# Fitting a nanobody to a winged helix-turn-helix protein

The target is a winged helix-turn-helix domain-containing protein from Pseudomonas, possibly just one domain of it: MFGFSYADICLSALTRQVVCNARCVRLKPTGFNMLVFLMENAEQIVSRESLLFNVWGYSFDPGTKILEVQLNYLRKNLVTLQSSIVIQTIRGRGLRLYRSDVR

The binder starts as this nanobody: EVQLQESGGGLVQAGGSLRLSCAASGRTFSIIAMGWFRQAPGKEREFVAEIFRRSGSTYYADSVKGRFTISRDNAKNTVYLQMNSLKPEDTAVYYCAAAGYGNDDALYWGQGTQVTVSS

Predicted structure:
Amino acid sequence: MFGFSYADICLSALTRQVVCNARCVRLKPTGFNMLVFLMENAEQIVSRESLLFNVWGYSFDPGTKILEVQLNYLRKNLVTLQSSIVIQTIRGRGLRLYRSDVR
Amino acid sequence: EVQLQESGGGLVQAGGSLRLSCAASGRTFSIIAMGWFRQAPGKEREFVAEIFRRSGSTYYADSVKGRFTISRDNAKNTVYLQMNSLKPEDTAVYYCAAAGYGNDDALYWGQGTQVTVSS
């Protein structure tokens, strides 16, 4: 396992590669950075405000769907990777990345 | 904004060693990882090594694994590349690179430092 890892995912920041077992994708920069931030805070709830600030640098909510677009992008890539990682929406609080123990 | 300053390049005989340094300044708290790429004449720039700021996790290209060691001094916002058992094939311009939050389009890059390994 190389680079920064959590559960079945490994990352390389300088190549923006995400690896799960034998499957690999290269993410667009914003999606990659959001995944890193969520993985650095794995199992903790990360608020919308914290994501906007840390990933985009916004100290305000622009009122657009930029977070939701990236969330959908990440979820699709996690499916392609067949990863056990889940990004859960916790209504009124934010997002939580964790390992889903399947079976 | 992050600025990167490399040092330590030069001319060395095959089998020898060099240590490269890269100091980061500016918005350094946003740095995710730092590391090195290299580019030989007529070739594409290639990944060499990286180290994550928070975890200290490292990753190396296969061509340098076991010979090169990346390390960091977070207090100085500096990374080092210890290059041992150098080969003529390691001859290249070595570029420090950093990935950080809030930079969607590209890595931050240093100016490059020449490493020349003579046989």

The site on the target includes the N-terminal Met1 to Phe4, the stretch from Leu11 to Arg16, a helical face between Pro29 and Glu40, and Phe53 to Gly57. Numbering is sequential along each chain, with no antibody scheme. All structures and binding effects here come from computation, not experiment. Each variant is compared with the working design, the best so far.

## 1. Tyr101Phe

Does this CDR3 tyrosine need its hydroxyl? Predicted affinity is essentially unchanged without it, and tyrosine stays. Phenylalanine loses the hydrogen bond to target Glu40 and the contact with target Phe37, but still meets target Asn33 and Asn54 and adds Val55. The ring may matter more than the hydroxyl.

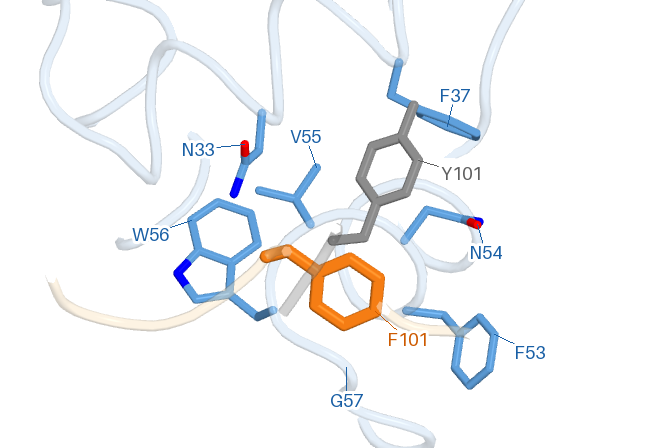
Tyr101Phe near target Asn33, Phe37 and Val55, with the old side chain gray, the new orange and target residues blue. Throughout, dashed lines are the polar contacts of just the one model drawn; the text follows the consensus of the predictions, so the two can differ.

## 2. Gly102Gln

What does glutamine do at the next CDR3 position? It is predicted to strengthen binding and enters the working design. Glycine only grazes target Asn33 and Val55. Glutamine forms a backbone-to-backbone hydrogen bond with Val55 and rests against target Trp56 and Gly57, plausibly anchoring the loop.

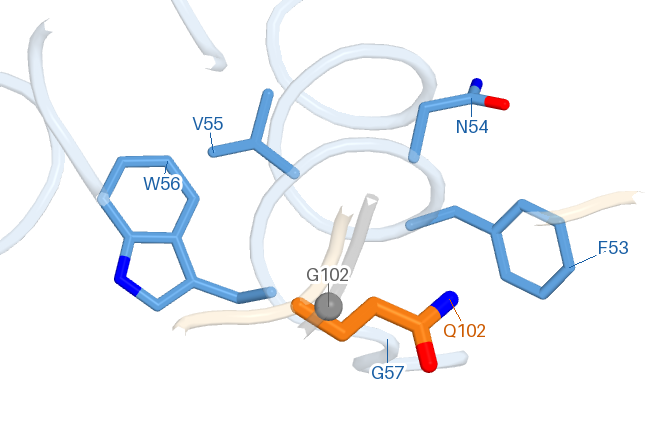
Gly102Gln beside target Val55, Trp56 and Gly57.

## 3. Ser55Leu

How does leucine fare in place of this CDR2 serine? The calculation disfavors it, so serine remains. Both touch target Phe4, and leucine also reaches target Glu40. A nonpolar group may suit that carboxylate poorly, though the contacts alone do not explain the loss.

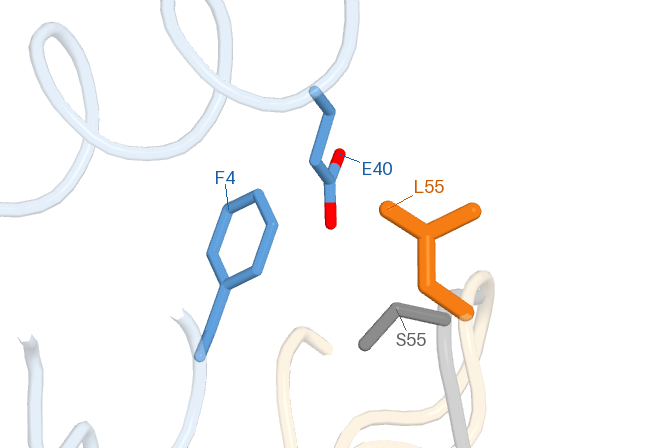
Ser55Leu with target Phe4 and Glu40.

## 4. Glu50Val

Can valine stand in for glutamate in CDR2? Predicted affinity falls sharply, and the change is dropped. Glutamate hydrogen-bonds to target Ser12 and to the backbone of target Ala13 and Leu14. Valine's side chain cannot make such bonds, which probably explains why no reliable binding arrangement emerges.

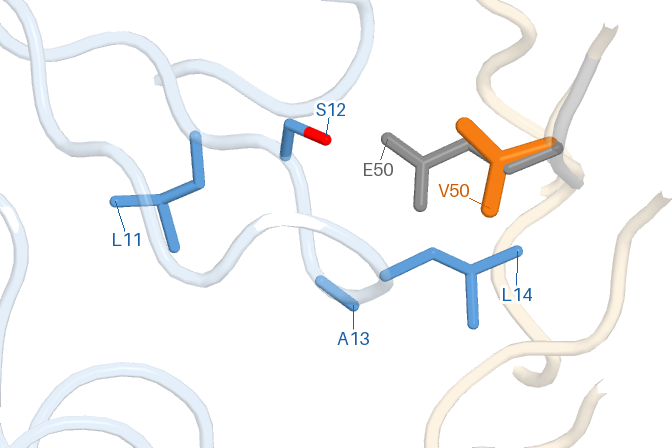
Glu50Val, overlaid on the earlier design's pose, beside target Leu11 to Leu14.

## 5. Ala106Gly

What follows from removing a methyl group late in CDR3? The change is computed to be favorable and is carried forward. Alanine has no consistent target contact, glycine just brushes target Arg16 and Pro29, and binder Tyr101 loses touch with target Asn54. These contacts do not account for the gain; extra backbone freedom might.

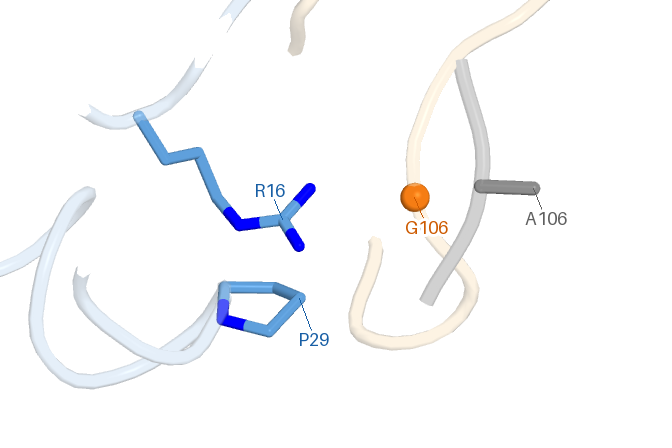
Ala106Gly near target Arg16 and Pro29.

## 6. Gly35Leu

What if this CDR1 glycine becomes leucine? The change is predicted to destabilize the complex severely and is discarded. Glycine lies at the edge of contact with target Leu14, while the variant has no dependable modelled pose. The added side chain likely takes space that Leu14 needs.

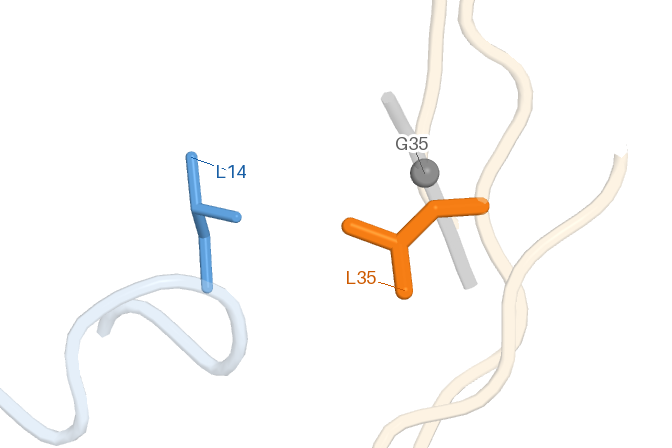
Gly35Leu next to target Leu14.

## 7. Tyr101Ile

Can a branched aliphatic side chain replace the CDR3 ring? Predicted binding weakens greatly, so tyrosine is retained. In the working design it touches target Asn33 and Phe37 and hydrogen-bonds to target Glu40 and the Phe37 backbone. Isoleucine meets only target Val55, and binder Gln102 loses its hydrogen bonds to the backbone of target Phe53 and Val55. Hydrophobicity alone seems insufficient.

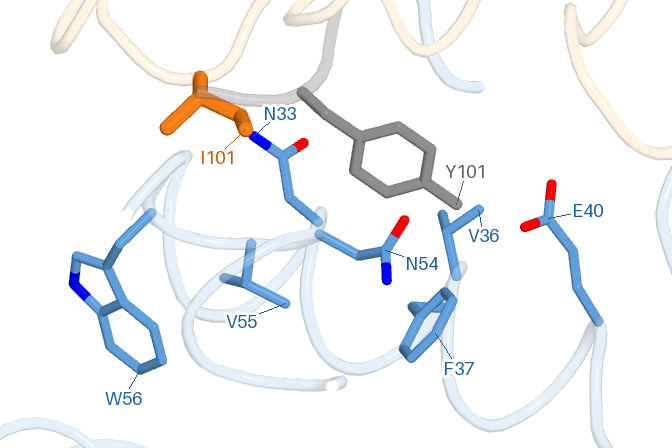
Tyr101Ile among target Asn33, Phe37, Glu40 and Val55.

## 8. Tyr101Trp

What about a larger aromatic here? Tryptophan is computed to be unfavorable, though less so than isoleucine, and is not adopted. It lies against target Asn33, Val36, Phe37 and Glu40 but makes neither of tyrosine's hydrogen bonds. Binder Gln102 also shifts a hydrogen bond from the backbone of target Phe53 to that of Asn54. Since phenylalanine manages without a hydroxyl, ring size or shape is the likelier problem.

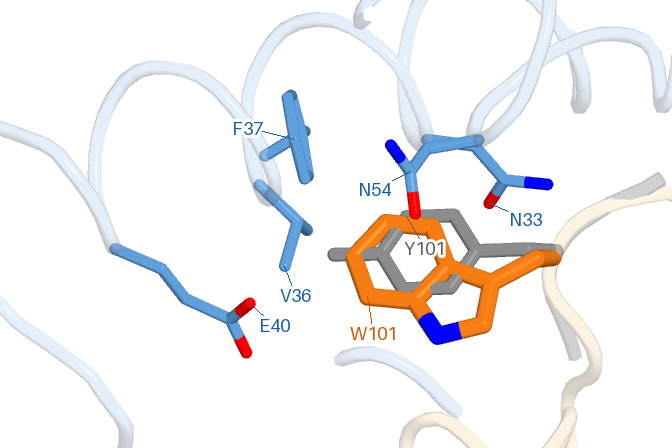
Tyr101Trp with target Asn33, Val36, Phe37 and Glu40.

## 9. Gly100Ala

Does a methyl group just before that tyrosine make a difference? Predicted affinity rises, and alanine joins the working design. Both residues hydrogen-bond through their backbone to target Asn33, so no new contact explains the gain. Alanine allows fewer backbone conformations and may steady this part of CDR3.

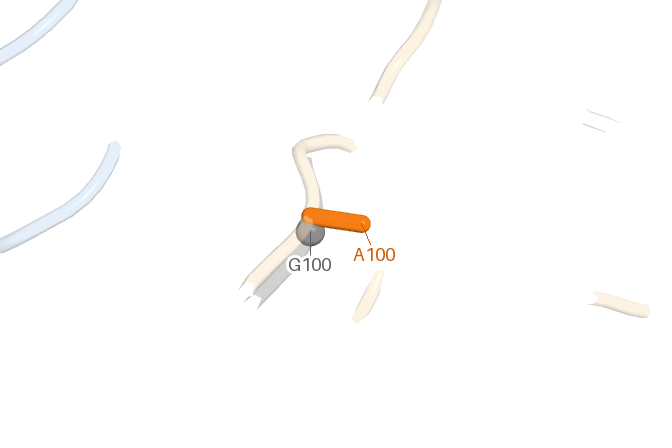
Gly100Ala, with no target residue near enough to be drawn.

## 10. Ala33Leu

What happens when this CDR1 alanine grows into leucine? The calculation strongly disfavors it, and alanine stays. Alanine lightly touches target Ala13 and Leu14, whereas leucine meets target Phe2 in a shifted pose. Binder Phe47 moves from target Leu14 and Thr15 to Met1 and Phe2, and binder Glu50 loses its bond to target Ser12. The extra bulk appears to push the nanobody out of register.

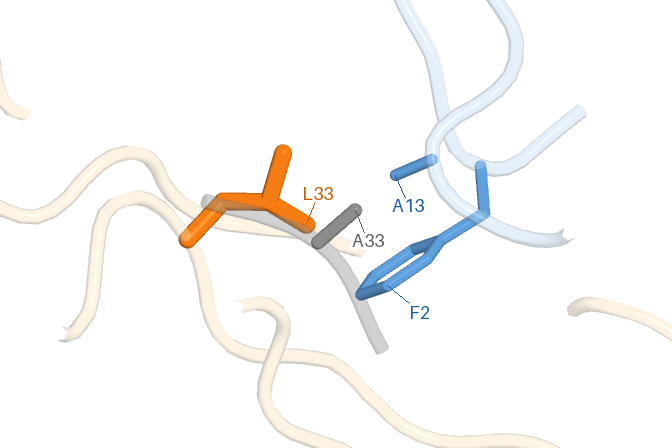
Ala33Leu with target Phe2 and Ala13.

## 11. Glu50Gln

Is an amide equivalent to the carboxylate at this CDR2 position? Glutamine is predicted to weaken binding, so glutamate is kept. The contacts do not show why, as hydrogen bonds to target Ser12, Ala13 and Leu14 all persist. A charged carboxylate may accept them more strongly, which would fit glutamine's smaller penalty than valine's.

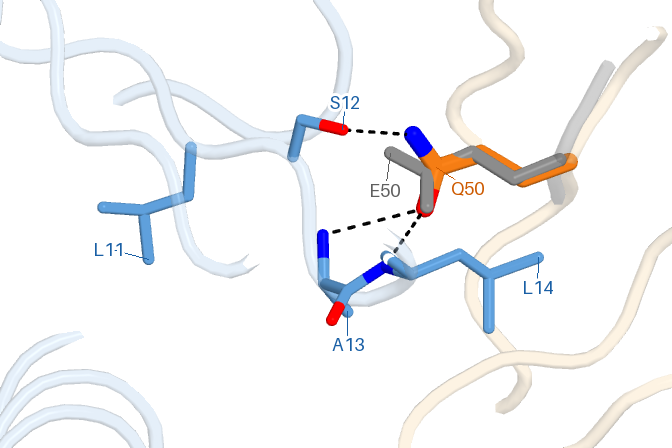
Glu50Gln beside target Leu11 to Leu14.

## 12. Thr58Asn

How does asparagine compare with threonine further along CDR2? Predicted affinity holds level, and threonine remains. Threonine skims target Met1, Phe2 and Gly3, while asparagine makes a backbone-to-backbone hydrogen bond with Gly3. Binder Ala97 gains contact with target Leu14, but binder Tyr59 loses target Ser12, so the differences may cancel.

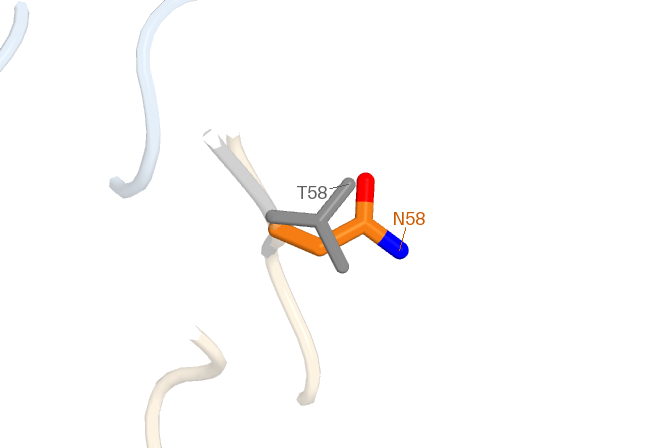
Thr58Asn, with no target residue within drawing range.

## 13. Ser55Glu

What does a negative charge do at CDR2 position 55? The calculation shows no clear preference, leaving serine in place. Glutamate keeps the contact with target Phe4 and approaches the like-charged target Glu40 without evident penalty. Set beside leucine, this hints that the position tolerates polar groups better than nonpolar bulk.

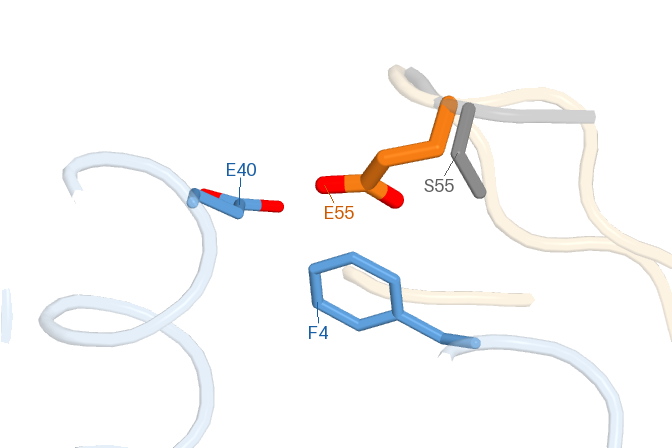
Ser55Glu with target Phe4 and Glu40.

## 14. Ile32Phe

Does an aromatic ring in CDR1 change the picture? Predicted binding is about the same, and isoleucine stays. Isoleucine touches target Asn33, while phenylalanine also reaches target Ala13, Phe32 and Val36. Binder Tyr101, however, loses its hydrogen bond to the backbone of target Phe37, perhaps offsetting the wider contact.

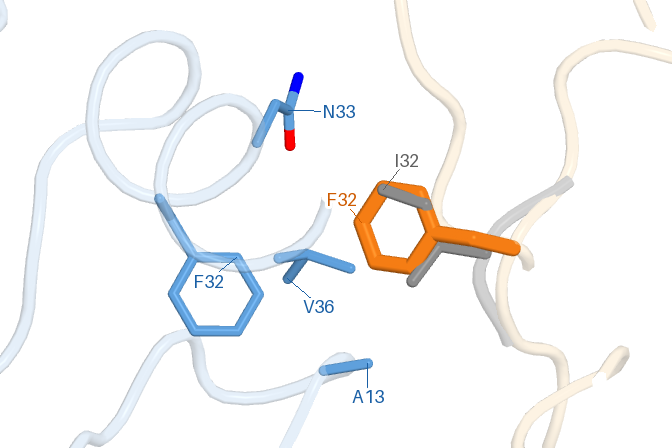
Ile32Phe among target Ala13, Phe32, Asn33 and Val36.

## 15. Glu50Val

Does this CDR2 change behave differently now that the working design also carries Ala106Gly/Gly100Ala? It is again computed to be highly unfavorable and is set aside. No trustworthy pose is found, suggesting that the altered CDR3 cannot replace glutamate's hydrogen bonds to target Ser12, Ala13 and Leu14.

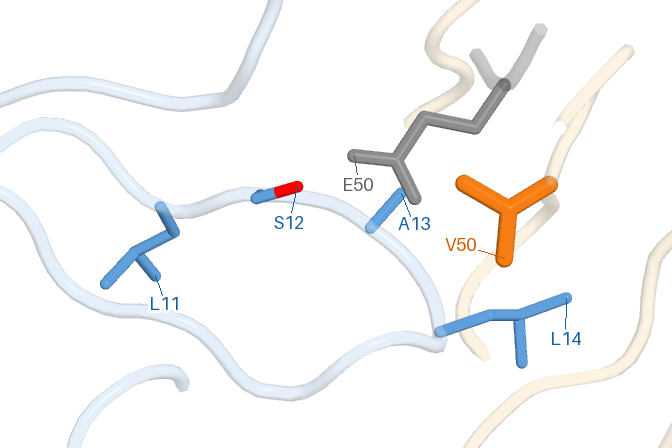
Glu50Val on the later design, near target Leu11 to Leu14.

## 16. Tyr101Asn

Can a small polar residue do the CDR3 tyrosine's job? Predicted affinity falls steeply, and tyrosine remains. Asparagine hydrogen-bonds to the backbone of target Asn54 but gives up target Asn33, Val36, Phe37 and Glu40. As with isoleucine, binder Gln102 loses its bonds to target Phe53 and Val55, so the ring probably helps position its neighbor too.

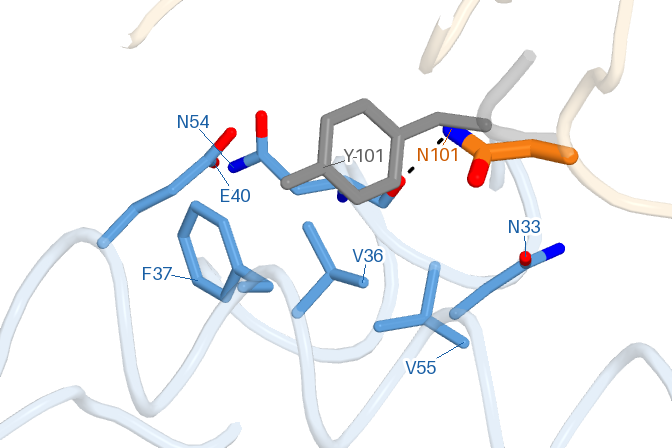
Tyr101Asn with target Asn33, Val36, Phe37, Glu40 and Asn54.

## 17. Ala97Tyr

What does tyrosine do at the base of CDR3? It is predicted to destabilize the complex and is not kept. Tyrosine makes fuller contact with target Leu14 than alanine does, but the pose shifts. Binder Phe37 loses target Leu14, binder Phe47 loses target Thr15, and binder Glu50 loses its bond to target Ser12. Crowding around Leu14 is the likely cause.

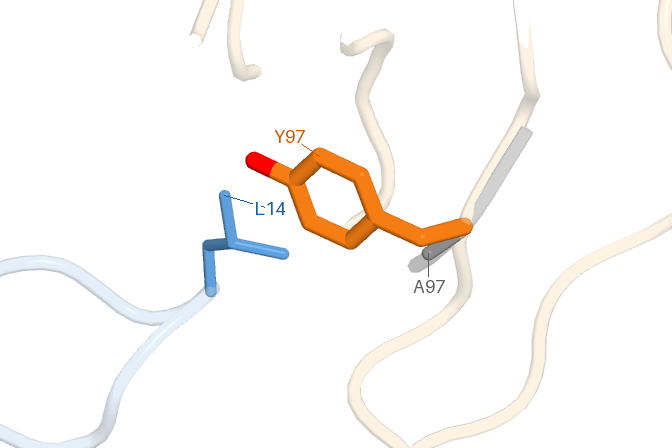
Ala97Tyr next to target Leu14.

## What this target wants from a binder

The best design carries Gly100Ala/Gly102Gln/Ala106Gly: EVQLQESGGGLVQAGGSLRLSCAASGRTFSIIAMGWFRQAPGKEREFVAEIFRRSGSTYYADSVKGRFTISRDNAKNTVYLQMNSLKPEDTAVYYCAAAAYQNDDGLYWGQGTQVTVSS

Its interface is confidently modelled, and it is predicted to bind far better than the starting nanobody.

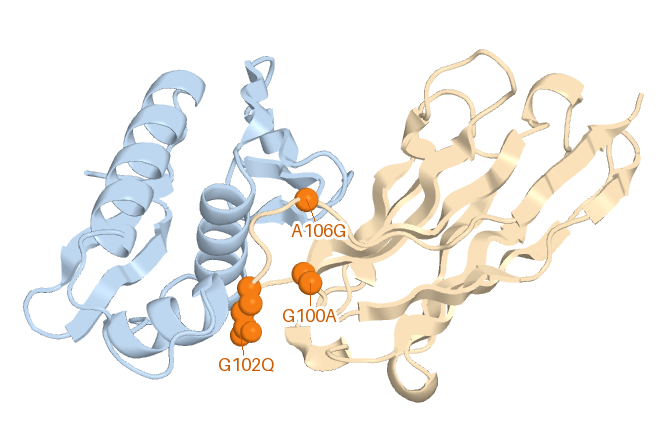
The final complex, target pale blue and binder pale orange, with side chains that differ from the start as orange spheres.

Around target Ser12 to Thr15, the predictions favor a carboxylate at binder position 50 and small residues at 33, 35 and 97. These appear to leave room for target Leu14 to settle against binder Phe37, Phe47 and Leu107. Binder Phe52 and Tyr59 cover the target's N-terminal segment, although neither is varied here.

On the helical face, the predictions favor a six-membered aromatic ring at binder position 101, with alanine before it and glutamine after it, the latter reaching target Phe53 to Gly57. Glycine is preferred to alanine at 106. The calculation argues against bulk near target Leu14, removing the charge at binder position 50, leucine at 55, and replacing or enlarging the ring at 101.